Reading an acidic, greasy helix with a nanobody

Some protein surfaces ask a binder for two things at once. The target here, the small metal-binding protein from Nitrosomonadaceae, offers a helix where acidic residues such as E90, E93 and D96 sit among oily ones such as M89 and F92. Beside it runs a loop region with Y71, Q73, F75 and F82. A binder has to bury the greasy parts without stranding charges or polar groups. The binder is a nanobody, a single antibody domain that makes contact mainly through its CDR loops. Every structure and outcome below comes from computation, not from a laboratory, and real binding may look different.

Target sequence: MKKPFSCSFIAFAFLAGCSTMDYATDEHEDKALQELGLAVRNAENEDAGGVIAHTEKAKKHLIEENHEHPYTQPFISIYGQFPKAEHDMETFEEMDKAIGEAKKGNFTRAAEAARRASVHLKQKAWSK

Starting nanobody: QVQLVESGGGLVQSGDSLRLSCTASGRISSSFRLGWYRQAPGKRRELVADISSDGDINYADSVKGRFTISRDNTKDTVYLQMNSLKPEDTAVYYCNAYHVYTGYAYWGKGTQVTVSS

Computed backbone of the complex, before any changes:
């Protein structure tokens, strides 16, 4: 239902709709993005506990999303690209890096990792 | 993206040993379990063994005590030592890399193991 009647993307004001039909991050993905934003703010405040707690909440949401909508790729040879899964995996890599850097007190690197996690998560949402 | 390349298959006699290896190119993190599946003609693909980056291992009951899986994280390589081979072990053996958070998996092209009587 989501893609076939996606309409034009009038960026302006009306979201009347088109973006609500085609560009829908899942509820878990939206919450994970919010938590990653909070992780960035906590890194800017040099609060390691906040970075860790919010990044773990983002991870929990994304693990639940993957449980609810598992990938169903068949047995495929070693050659090919799967952008949605690749961005999903990169999101987790960056979240783990954000946690690790925060534990070391490297808050600039923690913030950068949390921002990269957010970028990958948005790109997961845009991927097939 | 990850590419998996198996080696070590072949034709052997019952009772022989064989060692399979599989090297991953590209990024393999500690979030991957590496392992081996096999598929005989007319049968479904089944897990043989897998191993986490921390050394947590699963074996199929049919191979326990005969097969040993190991992993070298510095080489992104997984090994399957297959001892006391039986004709029932004849199959294509596939290397697998399973990402524990996403459930997504990469597969090798497979290597044939044939065990004659």
């Amino acid at each position: 239902m989501k893609k076939p009647f996606s309409c034009s993307f009038i960026a302006f004001a009306f979201l009347a709709g088109c973006s609500t039909m085609d560009y829908a991050t899942d509820e878990h993905e939206d919450k994970a993005l919010q938590e990653l934003g909070l992780a960035v703010r906590n890194a800017e405040n040099e609060d390691a506990g906040g970075v860790i707690a919010h990044t773990e909440k983002a991870k929990k949401h994304l693990i639940e999303e993957n449980h609810e909508h598992p990938y169903t790729q068949p047995f495929i040879s070693i050659y090919g690209q799967f952008p949605k899964a690749e961005h999903d995996m990169e999101t987790f890599e960056e979240m783990d890096k954000a946690i690790g850097e925060a534990k070391k007190g490297n808050f600039t690197r923690a913030a950068e990792a949390a921002r990269r996690a957010s970028v990958h998560l948005k790109q997961k949402a845009w991927s097939k | 993206q990850v590419q998996l390349v198996e080696s070590g298959g072949g034709l052997v006699q019952s009772g022989d040993s064989l060692r399979l290896s599989c090297t991953a190119s590209g990024r393999i993190s500690s979030s991957f379990r590496l392992g081996w599946y096999r598929q005989a003609p007319g049968k479904r693909r089944e897990l043989v063994a897998d191993i986490s980056s921390d050394g947590d291992i699963n074996y199929a009951d049919s191979v326990k005590g005969r097969f040993t899986i190991s992993r070298d994280n510095t080489k992104d390589t997984v090994y399957l030592q297959m001892n006391s081979l039986k004709p029932e072990d004849t199959a294509v053996y596939y290397c697998n890399a399973y990402h524990v958070y996403t459930g997504y998996a990469y597969w090798g092209k497979g290597t044939q193991v044939t065990v004659s009587s």

Numbers count straight along each chain. In the starting model, the binder's CDR1 and CDR3 cover the helix, with R27 forming a salt bridge to the target's E90. Framework residues R45 and W107 rest against the target's F75. This is the first baseline, and each design changes one or two residues of the current one.

What happens when a tyrosine in the middle of CDR3 becomes glutamine, Y104Q? The mutation is strongly disfavored by the calculation. In the baseline, Y104 nestles among the target's Y71, Q73, F82, A85 and M89. With Q104 the model no longer settles on a trustworthy placement. A likely reason is that glutamine is polar and has no ring to offer this largely oily pocket. The baseline stays.

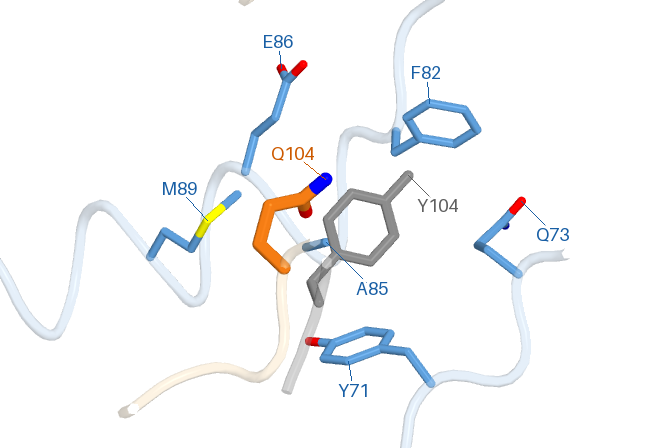
Y104Q laid onto the earlier design's pose, with the old side chain in gray, the new one in orange and the target's Y71, Q73, F82, A85, E86 and M89 in blue. Each close-up shows one of several predicted models, with close polar atoms joined by dashes; the text goes by what most predictions agree on, which may be fewer bonds.

Would a positive charge do at the same position, as in Y104K? The calculation strongly disfavors this one. The tyrosine's contacts with Y71, Q73, F82, A85 and M89 are replaced by an interface the model cannot place with confidence. Lysine is long enough to reach, but its charge probably pays a price among residues that are mostly uncharged. The baseline is unchanged.

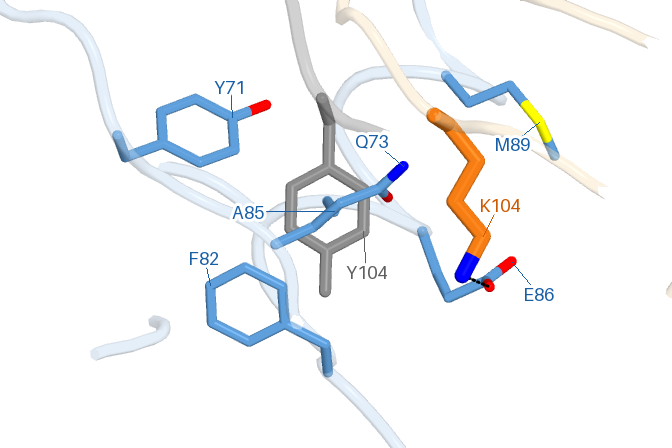
Y104K beside the target's Y71, Q73, F82, A85, E86 and M89.

How about trimming another CDR3 tyrosine down to a small oily residue, Y101V? Strongly disfavored, says the calculation. Y101 lies against the target's I63 and F92, while its backbone hydrogen-bonds to N66. No dependable contacts can be read for V101. Valine keeps the oily character but lacks the ring and much of the size, which may leave I63 and F92 poorly covered. The baseline holds.

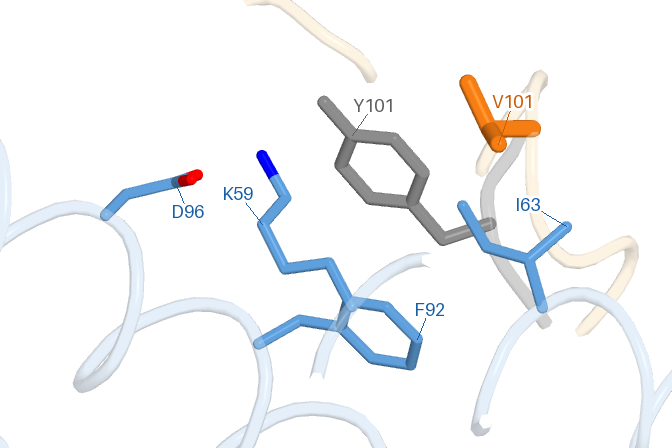
Y101V near the target's K59, I63, F92 and D96.

Can the neighboring threonine become arginine, T102R, on a helix so rich in acids? This mutation is strongly disfavored by the calculation. T102 is a small residue fitted against the target's Y71, D88, M89 and F92, and R102 leaves the model without a firm answer. Although D88 is acidic, its charge doesn't rescue the design. Arginine's bulk is the likelier problem in a spot that threonine already fills. The baseline carries on.

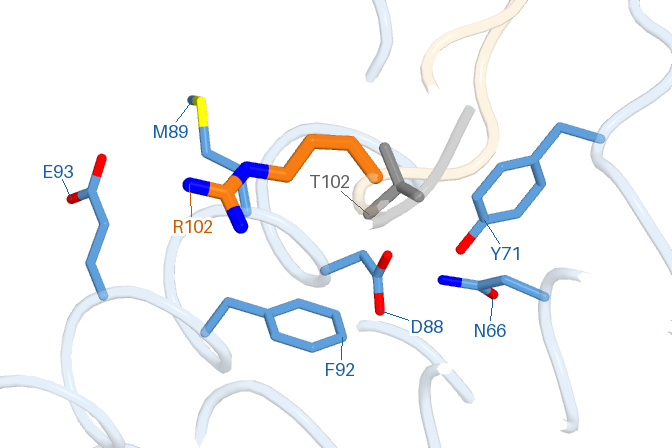
T102R near the target's N66, Y71, D88, M89, F92 and E93.

Over in CDR1, what does a negative charge do, in S29E? The calculation strongly disfavors it. S29 makes a hydrogen bond to the target's E93 in the baseline, and E29 yields no reliable pose. The inference is simple: glutamate brings a negative charge towards E93, with E90 close by, and like charges repel. The baseline remains as it was.

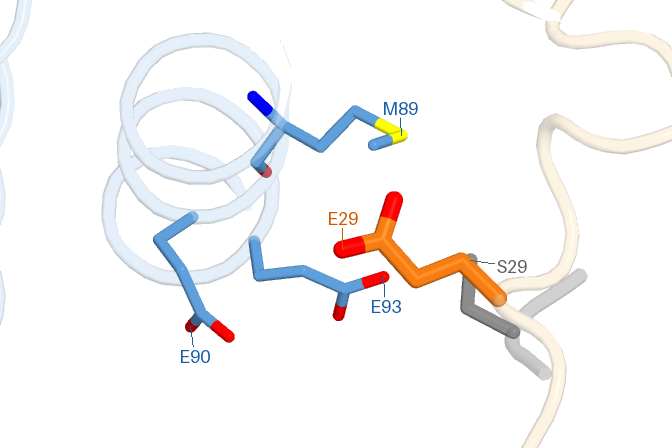
S29E laid onto the earlier design's pose, near the target's M89, E90 and E93.

Is the serine two places along replaceable by glycine, S31G? It is disfavored by the calculation, though less severely than the designs so far. S31 only grazes the target's D96, so there is little contact to lose, yet the placement of G31 is uncertain. The contacts don't explain this result. Glycine's extra backbone freedom might loosen CDR1, but that is a guess. S31 stays in the baseline.

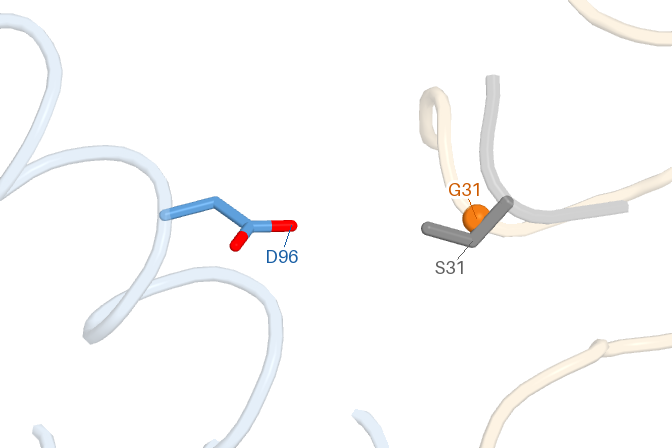
S31G near the target's D96.

Does a larger branched residue serve at position 101, as Y101I? No: the mutation is strongly disfavored by the calculation. The tyrosine's packing on the target's I63 and F92, and its backbone hydrogen bond to N66, give way to a model with no clear binding arrangement. Isoleucine is oily enough, so the missing aromatic ring is the more plausible cause. The baseline keeps Y101.

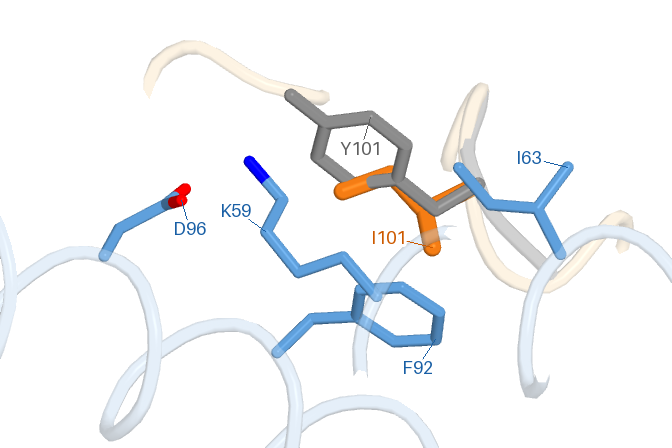
Y101I laid onto the earlier design's pose, near the target's K59, I63, F92 and D96.

And leucine, with its different branching, in Y101L? The calculation strongly disfavors this design too. L101 replaces a tyrosine that touches I63 and F92 and bonds to N66 through its backbone, and the predicted complex loses its definition. Leucine, like valine and isoleucine, is oily but not aromatic, which fits the idea that this place needs a ring. The baseline is kept.

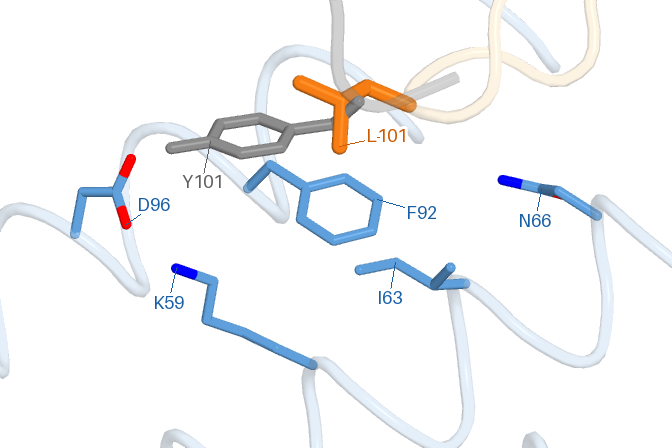
Y101L near the target's K59, I63, N66, F92 and D96.

What if two CDR3 residues change together, Y98L + A105H? The pair is favored by the calculation and becomes the new baseline. Position 98 has no lasting contact with the target before or after. Position 105 has none as alanine, but as histidine its backbone hydrogen-bonds to the target's Q73 and S77. Those bonds may help, though they don't come from the histidine side chain. Since the mutations arrive together, neither can be given the credit.

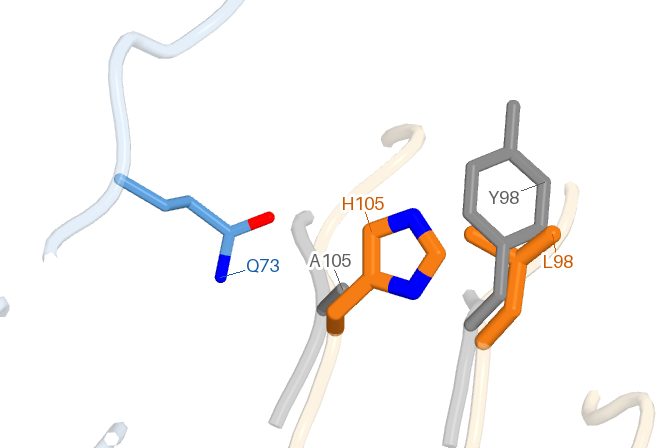
Y98L + A105H, with the target's Q73.

With that baseline, can the histidine near the start of CDR3 become isoleucine, H99I? It is strongly disfavored by the calculation. H99 packs against the target's M89 and F92 and hydrogen-bonds to E93, whereas I99 comes without a believable pose. Isoleucine can still offer grease, but its side chain cannot form a hydrogen bond, so E93 probably goes unsatisfied. The baseline retains H99.

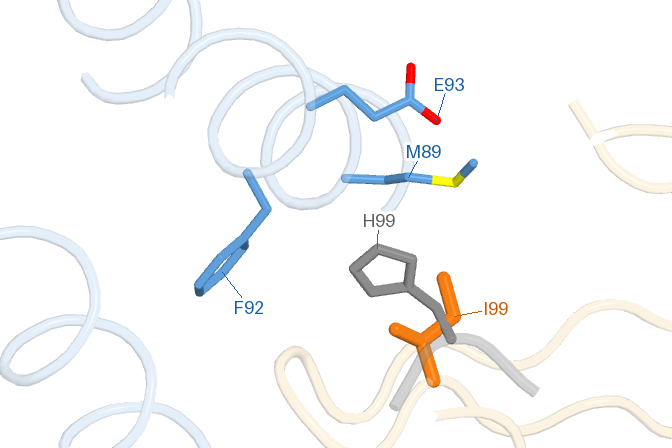
H99I near the target's M89, F92 and E93.

How does a second pair fare, S29G + Y104H? The calculation strongly disfavors it. S29 gives up its hydrogen bond to the target's E93, and Y104 its packing on Q73, F82, A85 and M89; neither replacement is placed with any certainty. Histidine has a ring, but a smaller and more polar one than tyrosine, which may suit the pocket poorly. How much of the loss belongs to S29G can't be told. The baseline stands.

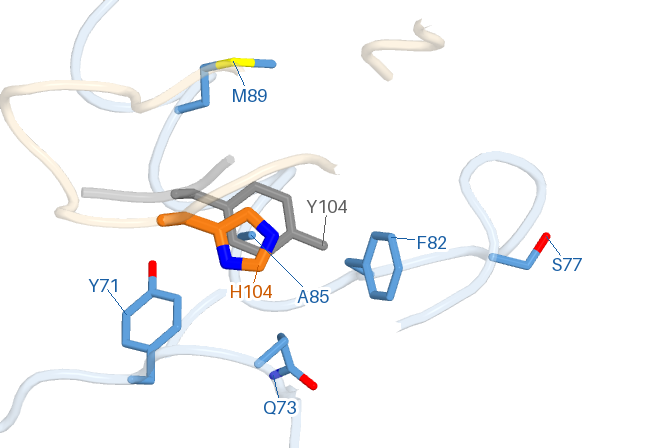
Y104H, from the design S29G + Y104H, near the target's Y71, Q73, S77, F82, A85 and M89.

Would a big aromatic residue improve on the histidine, as H99W? This mutation is strongly disfavored by the calculation. The histidine's packing on M89 and F92 and its hydrogen bond to E93 are replaced by a prediction that can't be trusted in detail. Tryptophan is aromatic and can hydrogen-bond, so its much larger size is the likelier obstacle. The baseline does not move.

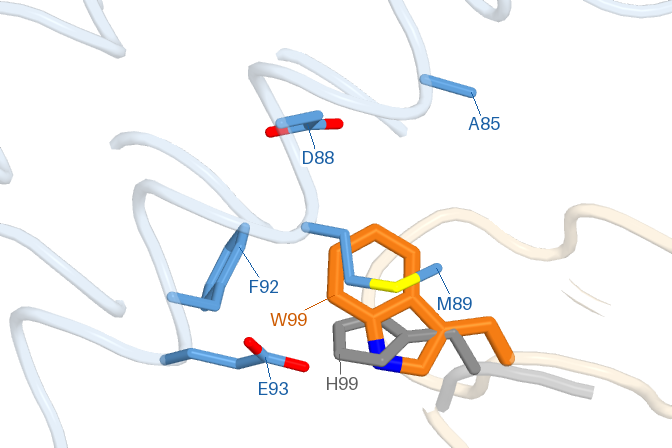
H99W near the target's A85, D88, M89, F92 and E93.

What does removing just the hydroxyl from Y104 do, in Y104F? It is favored by the calculation, and F104 joins the baseline. The ring still packs on the target's Q73, F82 and A85, and now on Y71, while M89 drops off its list of contacts. No hydrogen bond from the tyrosine's hydroxyl is seen beforehand, so phenylalanine probably sheds a polar group that was earning little in an oily pocket.

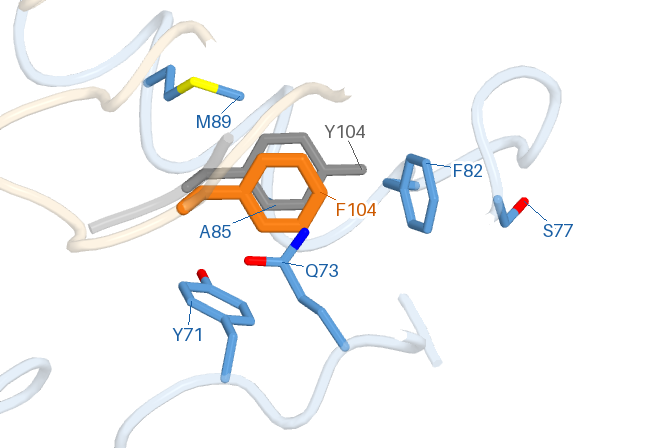
Y104F near the target's Y71, Q73, S77, F82, A85 and M89.

Does an oilier residue fit at position 102, as T102L? The calculation disfavors it, plainly but not drastically. L102 actually touches more of the target, adding Y71 and A85 to D88, M89 and F92. Elsewhere, though, F32 loses its packing on M89, H99 its packing on F92, and R45 its hydrogen bond to the backbone of F75. Perhaps the larger side chain pushes its neighbors out of place. The baseline keeps T102.

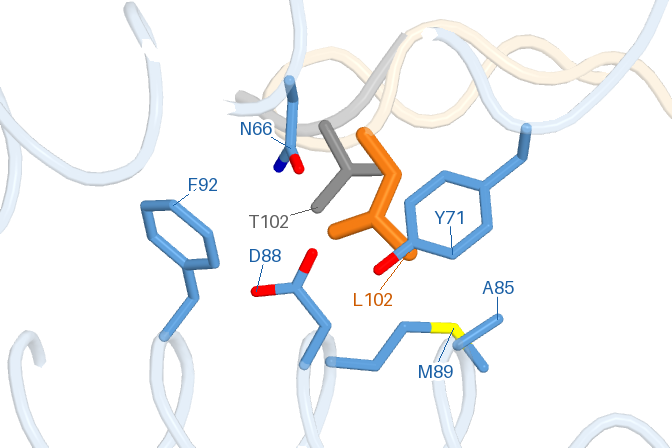
T102L near the target's N66, Y71, A85, D88, M89 and F92.

Can the glycine next door take on a long charged side chain, G103R? The calculation is neutral: the design ranks about level with the baseline, which is not replaced. Both G103 and R103 merely brush the target's Q73. A side chain that finds no real partner has little to gain or lose, which agrees with the flat result.

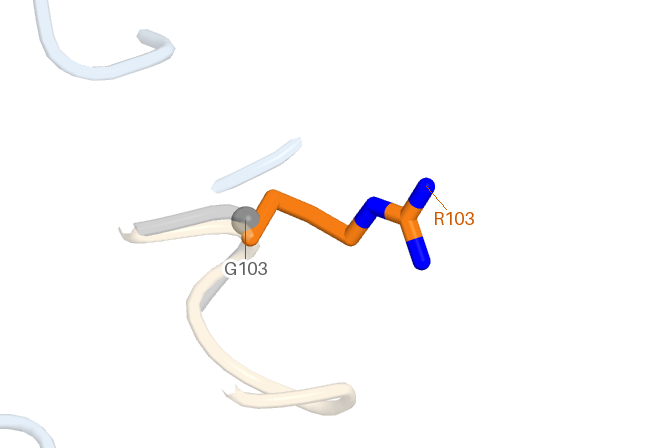
G103R, with no target residue close enough to be drawn.

What about Y101N + H105T, two mutations in CDR3? The pair is strongly disfavored by the calculation. N101 keeps the backbone hydrogen bond to N66 and some packing on F92, but loses K59 and I63. T105 lacks the backbone hydrogen bond to Q73 that H105 has. The whole pose shifts, and R27's salt bridge to E90 disappears along with R45's contacts to F75. Asparagine's small, polar side chain is a poor stand-in for tyrosine's ring, but the two mutations' shares can't be separated. The baseline survives.

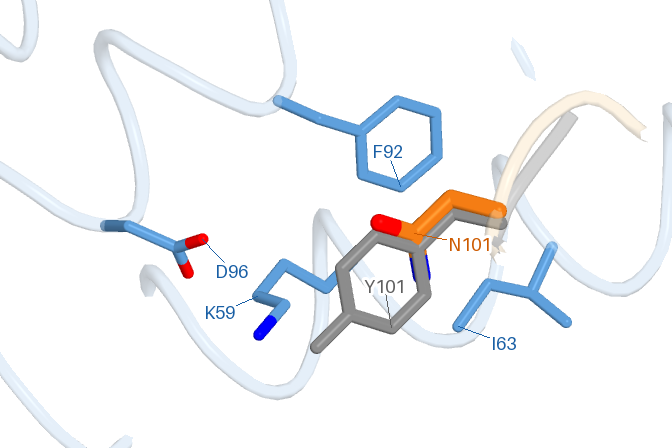
Y101N, from the design Y101N + H105T, near the target's K59, I63, F92 and D96.

Back in CDR1, what does a large oily ring do at position 29, as S29F? The mutation is favored by the calculation and enters the baseline. S29 hardly meets E93 in the preceding model, while F29 packs on the target's M89, E90 and E93. Y106 also gains packing on F82. The likely benefit is extra buried surface, with the ring covering the oily M89 and adding no charge beside the acids.

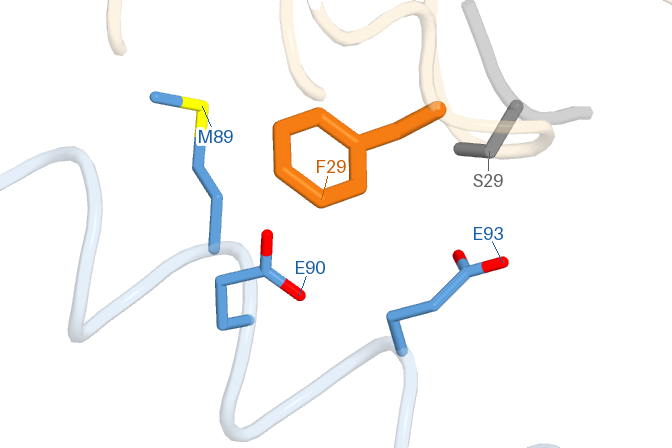
S29F near the target's M89, E90 and E93.

The overall best is therefore the start plus S29F + Y98L + Y104F + A105H, strongly favored by the calculation over the starting nanobody, with a confidently predicted interface.

Final nanobody: QVQLVESGGGLVQSGDSLRLSCTASGRIFSSFRLGWYRQAPGKRRELVADISSDGDINYADSVKGRFTISRDNTKDTVYLQMNSLKPEDTAVYYCNALHVYTGFHYWGKGTQVTVSS

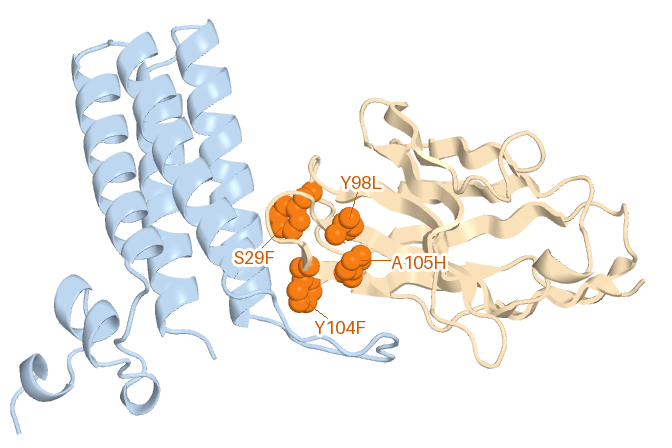
The whole final complex, with the target in pale blue, the binder in pale orange and the side chains that differ from the start as orange spheres.

What, then, do the predictions favor against this target? At 104, they want an uncharged aromatic ring for the pocket around Y71, Q73, F82 and A85: phenylalanine ranks above tyrosine, and glutamine and lysine fail, as does histidine in a paired design. At 101, they want tyrosine, which in the final model also hydrogen-bonds to K59; smaller oily residues lose out, and asparagine does so in a pair. Position 102 suits compact threonine better than leucine or arginine, and 99 suits histidine better than isoleucine or tryptophan.

In CDR1, position 29 rewards a phenylalanine over M89 and the neighboring acids, and a negative charge there is best avoided. S31 is better kept than turned into glycine, for reasons the contacts leave open. R27, facing E90, and F32, R45 and W107, resting on M89 or F75, recur in the final interface but are never varied, so their importance is only suggested. Position 103 seems indifferent to arginine. At 105 the useful contact comes from the backbone, and the value of histidine itself, like that of L98, remains unproven because the two arrived together.